Designing an antibody Fv against an Olivibacter HMA domain

A glutamate projects from a loop of the target, an HMA domain-containing protein from Olivibacter, and meets an arginine from each chain of the starting antibody Fv. Nearby helices present leucine, cysteine, histidine and phenylalanine, so the site offers both charge and packing surface.

Target sequence: METLKFKTSLDTTSALKVIDPLLKGIEGLKKWTVDFDSIYNLLIVEGVGLCASEIVHCLQFAGFKVVRLYEEG

Starting design: VH: QVQLVESGGGSVQPGRSLRLSCEASGFTLSDYSMHWVRQPPGKGLEWVSSISAILGTTAYADSVKGRFTISRDNARNSLYLQMNSLRLEDTAFYYCAKTGLPYAYVGARMDYWGQGTLVTVSS VL: QSVLTQPPSASGTPGQRVTISCSGSSSNFGDSHVYWYQQLPGTAPKLLIYRNNERQSGVPDRFSGSRSGTSASLAISGLRSEDEADYYCAAWDFSLGARAVFGTGTKVTVL

Predicted structure:
């Protein structure tokens, strides 16, 4: 199980309804959440064998700004 | 249970058009990303085009962009490839292929393939 | 169009291990997954391995995949005559939109 984090433009609950079916199509993705209280509108994705570039491209294709955040220890 | 049956192949002269069809059964075609992949006789596989589930966004190999159009017809549960301005190098077996997950974005495995239809472009 | 590089052929005797390499670039291998397809003579391709090392349902465990950087490998252990086929790696290139890229193909011969 791995965790990926993204800074996003996802700032409404209606945006979550748009991305839900797209993220369900990504193999190995188990859970996702958006933290609206974060200054990043932090998207947190949990799964197995995740490809961050696929997630970024998929959400950018839907019209959202998305940038991967790398964790610091 | 899952079947993909390609048709519409044949022999044509350069500059002409053909439309390939891929009829799906055992699943709802529009729930999956679908692909066309070709293989010249005796040669390797070459991706041609894809159409995503949900949004229906299309992508094309540079070699066919502007000449080929991928589309689908939900009422007929069918995928199409309109092939215009055909060239000698378009001669190949054309396969349609399905992703392994419903609602999959195009970047997923191609877990089921049809048996192919032959297109021959010759003078 | 980008292509993944494979040796044109590989061979072994029954029971041996055969390994097929697949070389890509940072654009088409980045953090993208590698897939492996088997094509028996006169048939359509069949998925063997997805997401670098996961076996498709019904694929024997003597088929295994691995990935390191811009290189990937398919191994066939306990080689059998029915493994004589063409093998293709594939990946999705996300640098210019989502585009599938296939390897050049490897013919495996069982001696």
């Amino acid at each position: 199980m791995e965790t990926l984090k993204f800074k996003t433009s996802l700032d409404t609950t209606s945006a979550l309804k748009v991305i839900d079916p797209l993220l369900k199509g990504i193999e190995g993705l188990k859970k996702w959440t958006v933290d609206f209280d974060s200054i990043y509108n932090l998207l947190i994705v949990e799964g197995v064998g995740l490809c961050a570039s696929e997630i970024v491209h998929c959400l950018q294709f839907a019209g959202f700004k998305v940038v991967r955040l790398y964790e610091e220890g | 249970q899952v079947q993909l049956v390609e048709s519409g192949g044949g022999s044509v002269q350069p500059g002409r058009s053909l439309r390939l069809s891929c009829e799906a059964s055992g699943f709802t075609l529009s729930d999956y990303s679908m692909h066309w992949v070709r293989q010249p006789p005796g040669k390797g596989l070459e991706w041609v085009s894809s159409i995503s589930a949900i949004l229906g966004t299309t992508a094309y190999a540079d070699s066919v962009k502007g000449r080929f159009t991928i589309s689908r017809d939900n009422a007929r549960n069918s995928l199409y490839l309109q092939m215009n301005s055909l060239r000698l190098e378009d001669t190949a077996f054309y396969y349609c292929a399905k992703t392994g997950l419903p609602y999959a974005y195009v970047g997923a495995r191609m877990d089921y393939w049809g048996q192919g239809t032959l297109v021959t472009v010759s003078s | 169009q980008s292509v993944l590089t494979q040796p044109p052929s590989a061979s072994g005797t029954p029971g041996q291990r055969v390994t097929i390499s697949c070389s890509g670039s940072s654009s088409n291998f980045g953090d993208s997954h590698v897939y492996w397809y088997q094509q028996l003579p006169g048939t359509a391709p069949k998925l063997l391995i997805y997401r670098n090392n996961e076996r498709q349902s019904g694929v024997p465990d003597r088929f295994s995949g691995s990935r390191s950087g811009t290189s990937a490998s398919l191994a066939i252990s306990g080689l059998r005559s029915e493994d004589e086929a063409d093998y293709y790696c594939a990946a999705w290139d996300f640098s210019l939109g989502a585009r599938a890229v296939f390897g050049t193909g490897t013919k495996v011969t069982v001696l």

All structures and changes in binding described here are predictions, not measurements. Numbering runs sequentially along each chain, without an antibody scheme. Binder residues are marked heavy or light, and all others belong to the target.

Variant 1. Replacing heavy leucine 101 with lysine, heavy tyrosine 105 with serine and light aspartate 31 with alanine is strongly disfavored by the calculation. In the starting design, heavy Leu101 rests against Glu27, heavy Tyr105 against His57 and Cys58, and light Asp31 hydrogen-bonds to Ala52 and Ser53. The variant has no reliable pose, plausibly because serine supplies little packing and alanine's side chain cannot hydrogen-bond.

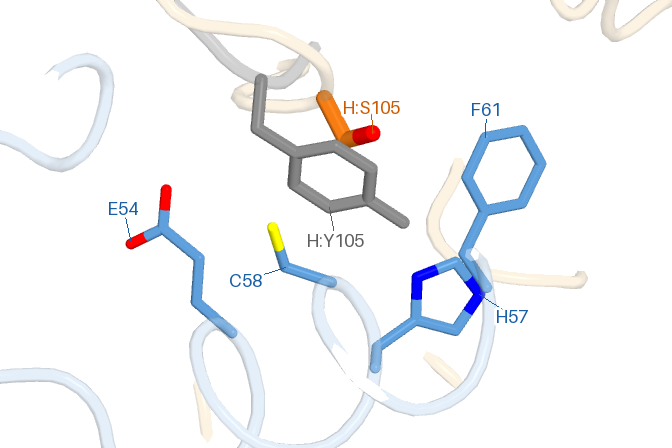
Heavy tyrosine 105 (gray) to serine (orange), overlaid on the earlier pose, with target His57, Cys58 and Phe61 in blue. Only one of the repeated predictions is pictured each time, with dashes for its possible hydrogen bonds; the text counts only contacts that most of the models share.

Variant 2. With heavy leucine 55 changed to tryptophan, heavy arginine 109 to histidine and light glycine 97 to serine, predicted affinity decreases sharply. The antibody cannot be placed with confidence. Histidine, shorter and mostly neutral, probably loses the arginine's salt bridge to Glu27, while tryptophan may crowd Leu22.

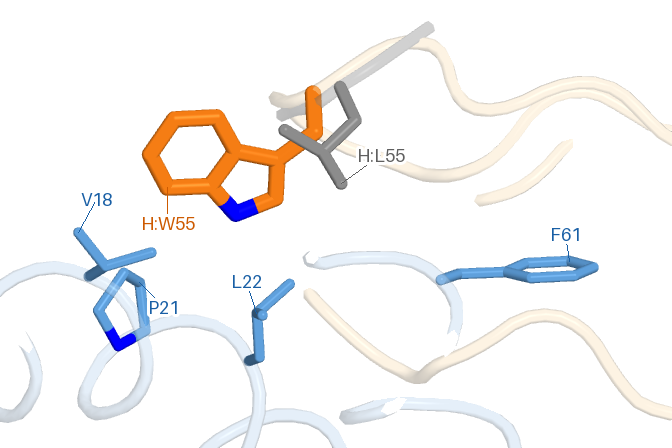
Heavy leucine 55 to tryptophan, with target Pro21, Leu22 and Phe61.

Variant 3. Changing heavy threonine 99 to leucine, heavy leucine 101 to phenylalanine and light glycine 97 to glutamine is predicted to boost binding. Where leucine met only Glu27, heavy Phe101 covers Gly25, Ile26 and Glu27, suggesting that a flat ring suits this loop. Heavy Leu99 makes no lasting target contact, and light Gln97 only grazes His57. Elsewhere, light Ala98 gains His57 and heavy Leu55 loses Leu22. All three replacements enter the running best, their contributions unseparated.

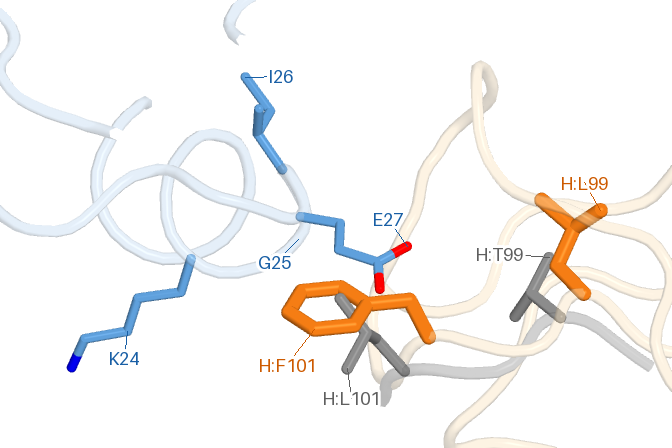
Heavy leucine 101 to phenylalanine and heavy threonine 99 to leucine, with target Lys24 through Glu27.

Variant 4. Heavy isoleucine 54 goes to valine, heavy phenylalanine 101 to glycine and heavy glycine 107 to serine, and predicted affinity decreases. Glycine gives up the ring's packing along Gly25 to Glu27, the likeliest cause. Neither valine nor serine engages the target steadily, and the return of heavy Leu55 to Leu22 does not compensate.

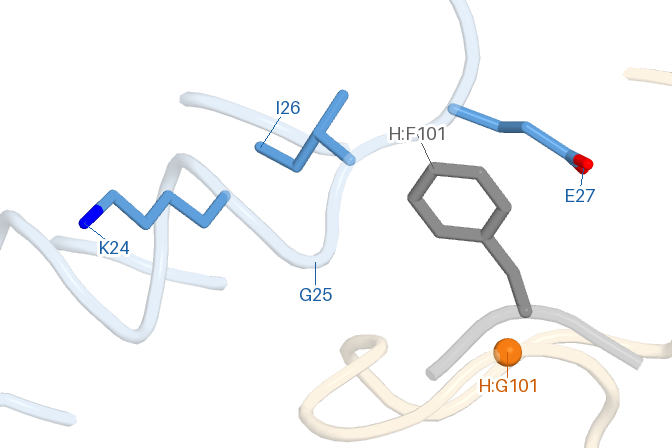
Heavy phenylalanine 101 to glycine, with target Gly25, Ile26 and Glu27.

Variant 5. Taking heavy isoleucine 54 to tryptophan, heavy valine 106 to tyrosine and light aspartate 31 to valine is predicted to diminish binding greatly. No dependable complex emerges. Aspartate suits the start of a helix, here Ala52 and Ser53, where backbone amides need hydrogen-bond acceptors. Valine offers none, and the two added rings may also fit poorly.

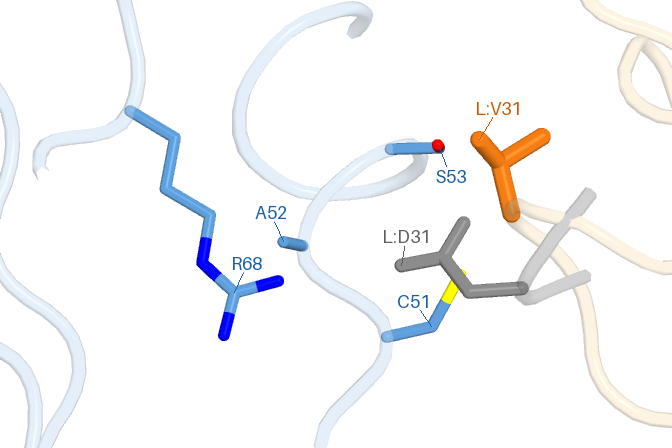
Light aspartate 31 to valine, overlaid on the earlier pose, with target Cys51, Ala52 and Ser53.

Variant 6. When heavy isoleucine 54 changes to aspartate, light tyrosine 50 to asparagine and light arginine 51 to alanine, predicted affinity decreases steeply. In the running best, light Arg51 lies against Glu27 and hydrogen-bonds to the backbone of Glu27 and Val48. Alanine presumably forfeits that hold, although the new pose is too uncertain to show it.

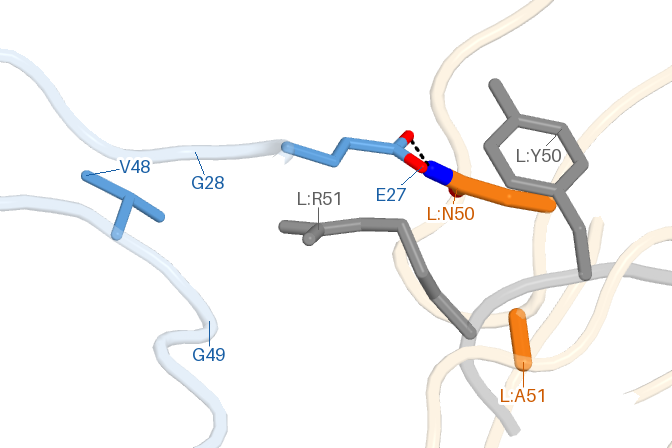
Light arginine 51 to alanine and light tyrosine 50 to asparagine, with target Glu27 and Val48.

Variant 7. The combination of heavy isoleucine 54 to tyrosine and heavy valine 106 to methionine is disfavored by the calculation. Tyrosine reaches Pro21 and Leu22 where isoleucine had no steady partner, and heavy Leu55 regains Leu22. Methionine loses only a glancing touch on His57. These contacts do not explain the result.

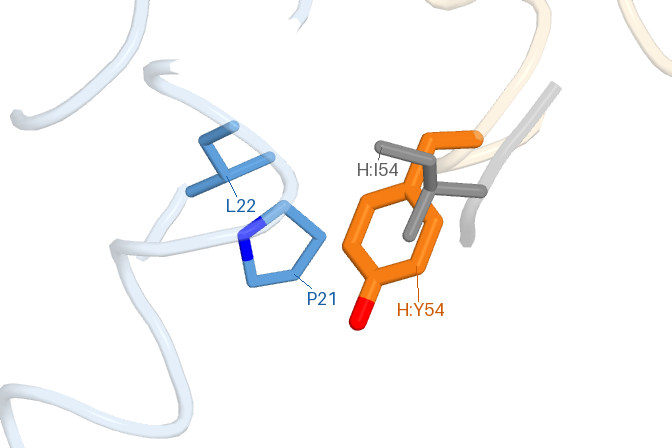
Heavy isoleucine 54 to tyrosine, with target Pro21 and Leu22.

Variant 8. Heavy phenylalanine 101 to arginine, light aspartate 31 to tyrosine and light histidine 33 to serine together bring a large decrease in predicted affinity. Without a trustworthy pose, the causes must be inferred. Arginine might have paired with Glu27, but the variant removes the ring on that loop, the carboxylate at Ala52 and Ser53, and the histidine that hydrogen-bonds to the Gly49 backbone.

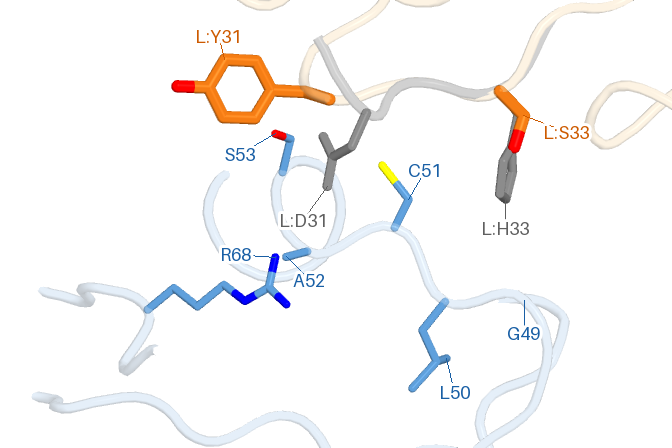
Light aspartate 31 to tyrosine and light histidine 33 to serine, overlaid on the earlier pose, with target Gly49 through Ser53.

Variant 9. Changing heavy tyrosine 105 to histidine, heavy glycine 107 to tyrosine and light aspartate 31 to valine is strongly disfavored by the calculation. The binding geometry is unresolved. Loss of the aspartate's hydrogen bonds is again a candidate, but histidine may also cover His57 and Phe61 less well, and tyrosine may lack room near Glu54.

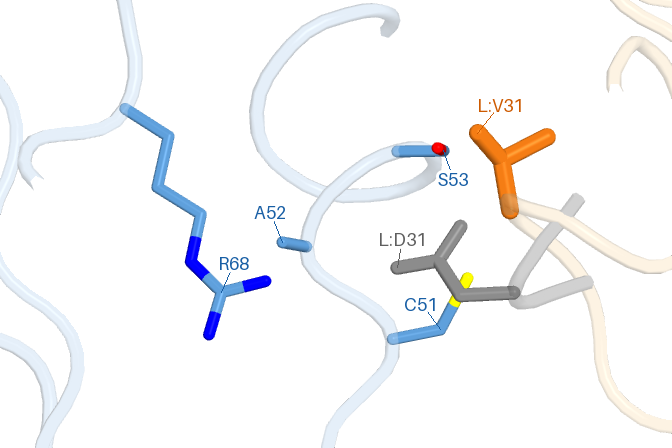
Light aspartate 31 to valine, overlaid on the earlier pose, with target Ala52, Ser53 and Arg68.

Variant 10. With heavy leucine 55 changed to glycine, heavy tyrosine 103 to arginine and light phenylalanine 94 to tyrosine, binding is predicted to diminish. Light Tyr94 keeps the ring's contacts with Ser53, Glu54 and His57 and adds Cys51. However, glycine abandons Phe61, and arginine no longer brushes Pro21. The cost may lie in that lost packing or in burying a new hydroxyl.

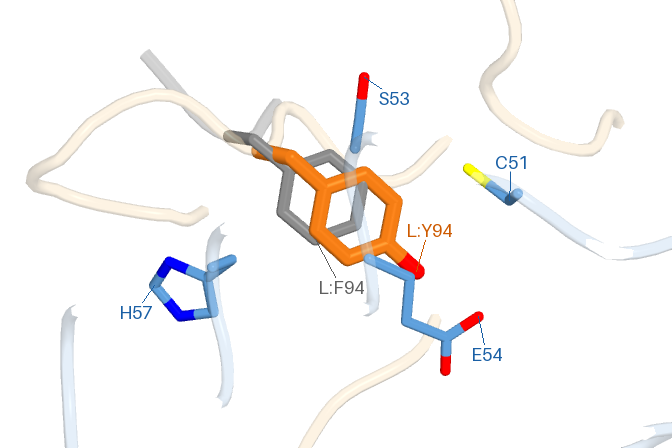
Light phenylalanine 94 to tyrosine, with target Cys51, Ser53, Glu54 and His57.

Variant 11. Heavy phenylalanine 101 reverts to leucine, light glutamine 97 reverts to glycine and heavy arginine 109 changes to glutamate, and predicted affinity decreases greatly. No convincing pose is found. The reversions undo part of variant 3, while glutamate would turn the salt bridge with Glu27 into a repulsion, probably the larger penalty.

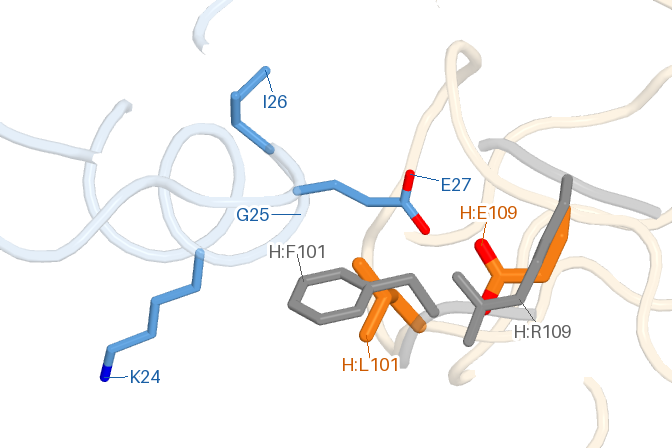
Heavy phenylalanine 101 to leucine and heavy arginine 109 to glutamate, with target Lys24 through Glu27.

Variant 12. Heavy tyrosine 105 to isoleucine, paired with light valine 34 to phenylalanine, is favored by the calculation. The tyrosine lay against His57 and Phe61; isoleucine keeps both and adds Leu22 and Cys58, while heavy Val106 settles onto Glu54 and His57. A compact, branched side chain seems to fit this largely nonpolar patch. Light Phe34 has no steady target contact but could act indirectly. Both replacements join the running best.

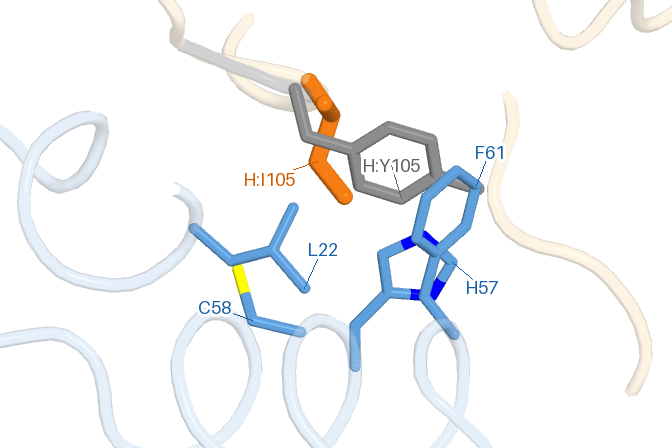
Heavy tyrosine 105 to isoleucine, with target Leu22, His57, Cys58 and Phe61.

Variant 13. Taking heavy isoleucine 105 to valine, heavy arginine 109 to histidine and light arginine 51 to tyrosine is predicted to diminish binding severely. The complex cannot be modelled reliably. Glu27 loses both arginine partners, a likely cause, and the shorter valine may reach less of the patch around Leu22.

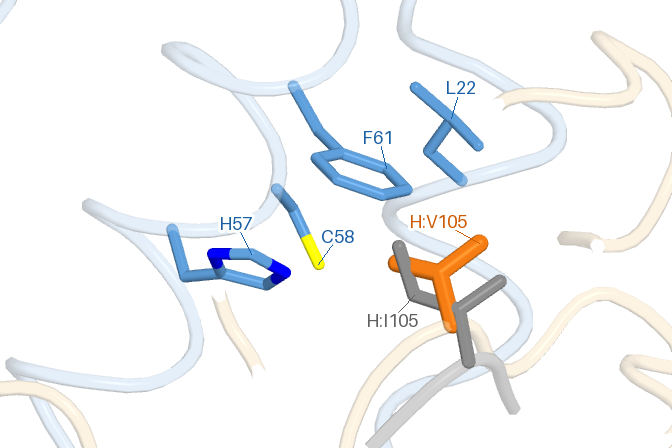
Heavy isoleucine 105 to valine, with target Leu22, His57, Cys58 and Phe61.

Variant 14. When heavy threonine 57 goes to valine, heavy isoleucine 105 to tryptophan and light phenylalanine 94 to histidine, predicted affinity decreases sharply. Valine preserves the contact with Phe61, but heavy Trp105 misses Leu22, perhaps being too broad to settle in. Light His94 retains only Ser53, losing Cys51, Glu54 and His57. Light Trp92 picks up Ser53, Glu54 and His57, apparently without making good the loss.

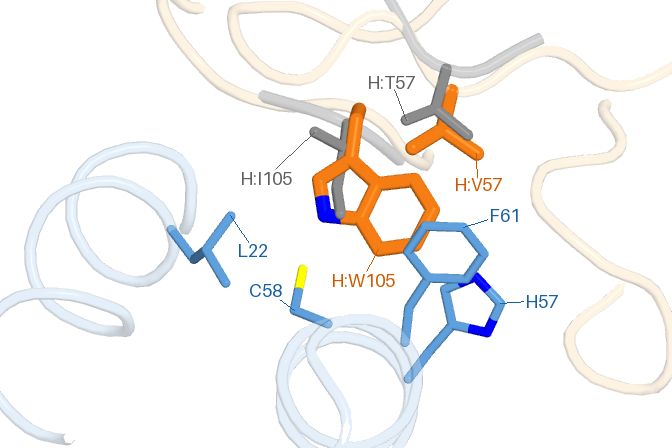
Heavy isoleucine 105 to tryptophan and heavy threonine 57 to valine, with target Leu22, His57, Cys58 and Phe61.

Variant 15. Heavy leucine 55 changes to methionine, heavy methionine 110 to phenylalanine and light tryptophan 92 to asparagine, and predicted affinity increases. The contacts leave this unexplained: heavy Met55 touches Phe61 less than leucine did, and the other two positions make no steady target contact before or after. An effect on the antibody's own loops is possible. All three replacements are carried forward.

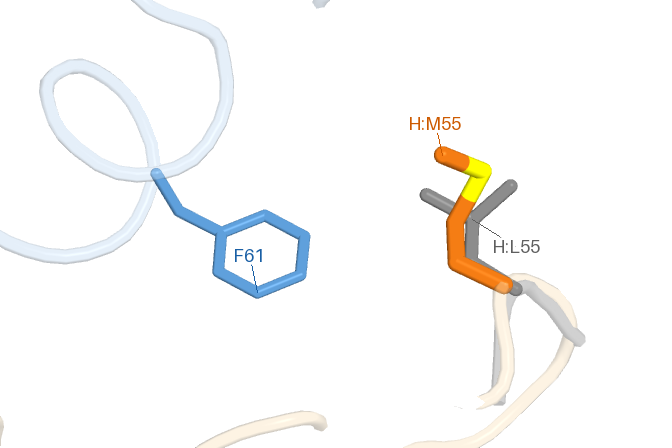
Heavy leucine 55 to methionine, with target Phe61.

Variant 15 is the overall best, with a confidently modelled interface and predicted binding far better than at the start. It carries heavy Met55, Leu99, Phe101, Ile105 and Phe110, and light Phe34, Asn92 and Gln97.

Final design: VH: QVQLVESGGGSVQPGRSLRLSCEASGFTLSDYSMHWVRQPPGKGLEWVSSISAIMGTTAYADSVKGRFTISRDNARNSLYLQMNSLRLEDTAFYYCAKLGFPYAIVGARFDYWGQGTLVTVSS VL: QSVLTQPPSASGTPGQRVTISCSGSSSNFGDSHFYWYQQLPGTAPKLLIYRNNERQSGVPDRFSGSRSGTSASLAISGLRSEDEADYYCAANDFSLQARAVFGTGTKVTVL

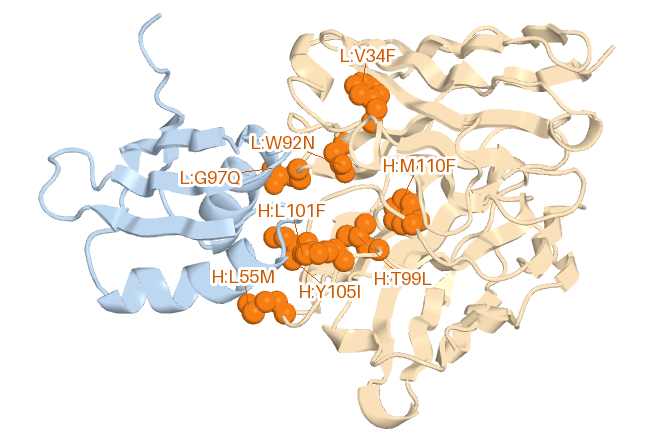
The final complex, with the target pale blue, the binder pale orange and the replaced side chains as orange spheres.

Against this target, the predictions favor two polar anchors. At Glu27, heavy Arg109 supplies a salt bridge, while light Arg51 lies alongside and hydrogen-bonds to the Val48 backbone. At Ala52 and Ser53, light Asp31 supplies a short hydrogen-bond acceptor, supported by light His33 at Gly49 and Glu54. Every variant lacking one of these four binder residues is strongly disfavored, though none tests that loss alone.

Around the anchors, the predictions favor closely fitted nonpolar side chains: phenylalanine at heavy 101 along Gly25 to Glu27, isoleucine at heavy 105 among Leu22, Cys58 and Phe61, and phenylalanine at light 94 over Cys51, Ser53, Glu54 and His57. The smaller heavy Thr57, heavy Val106 and light Ala98 complete the packing. Since replacements always come in groups, the cautions are also inferences: avoid neutralizing or reversing the anchoring charges, stripping packing residues to glycine or serine, and assuming that a larger ring or an added contact must raise predicted affinity.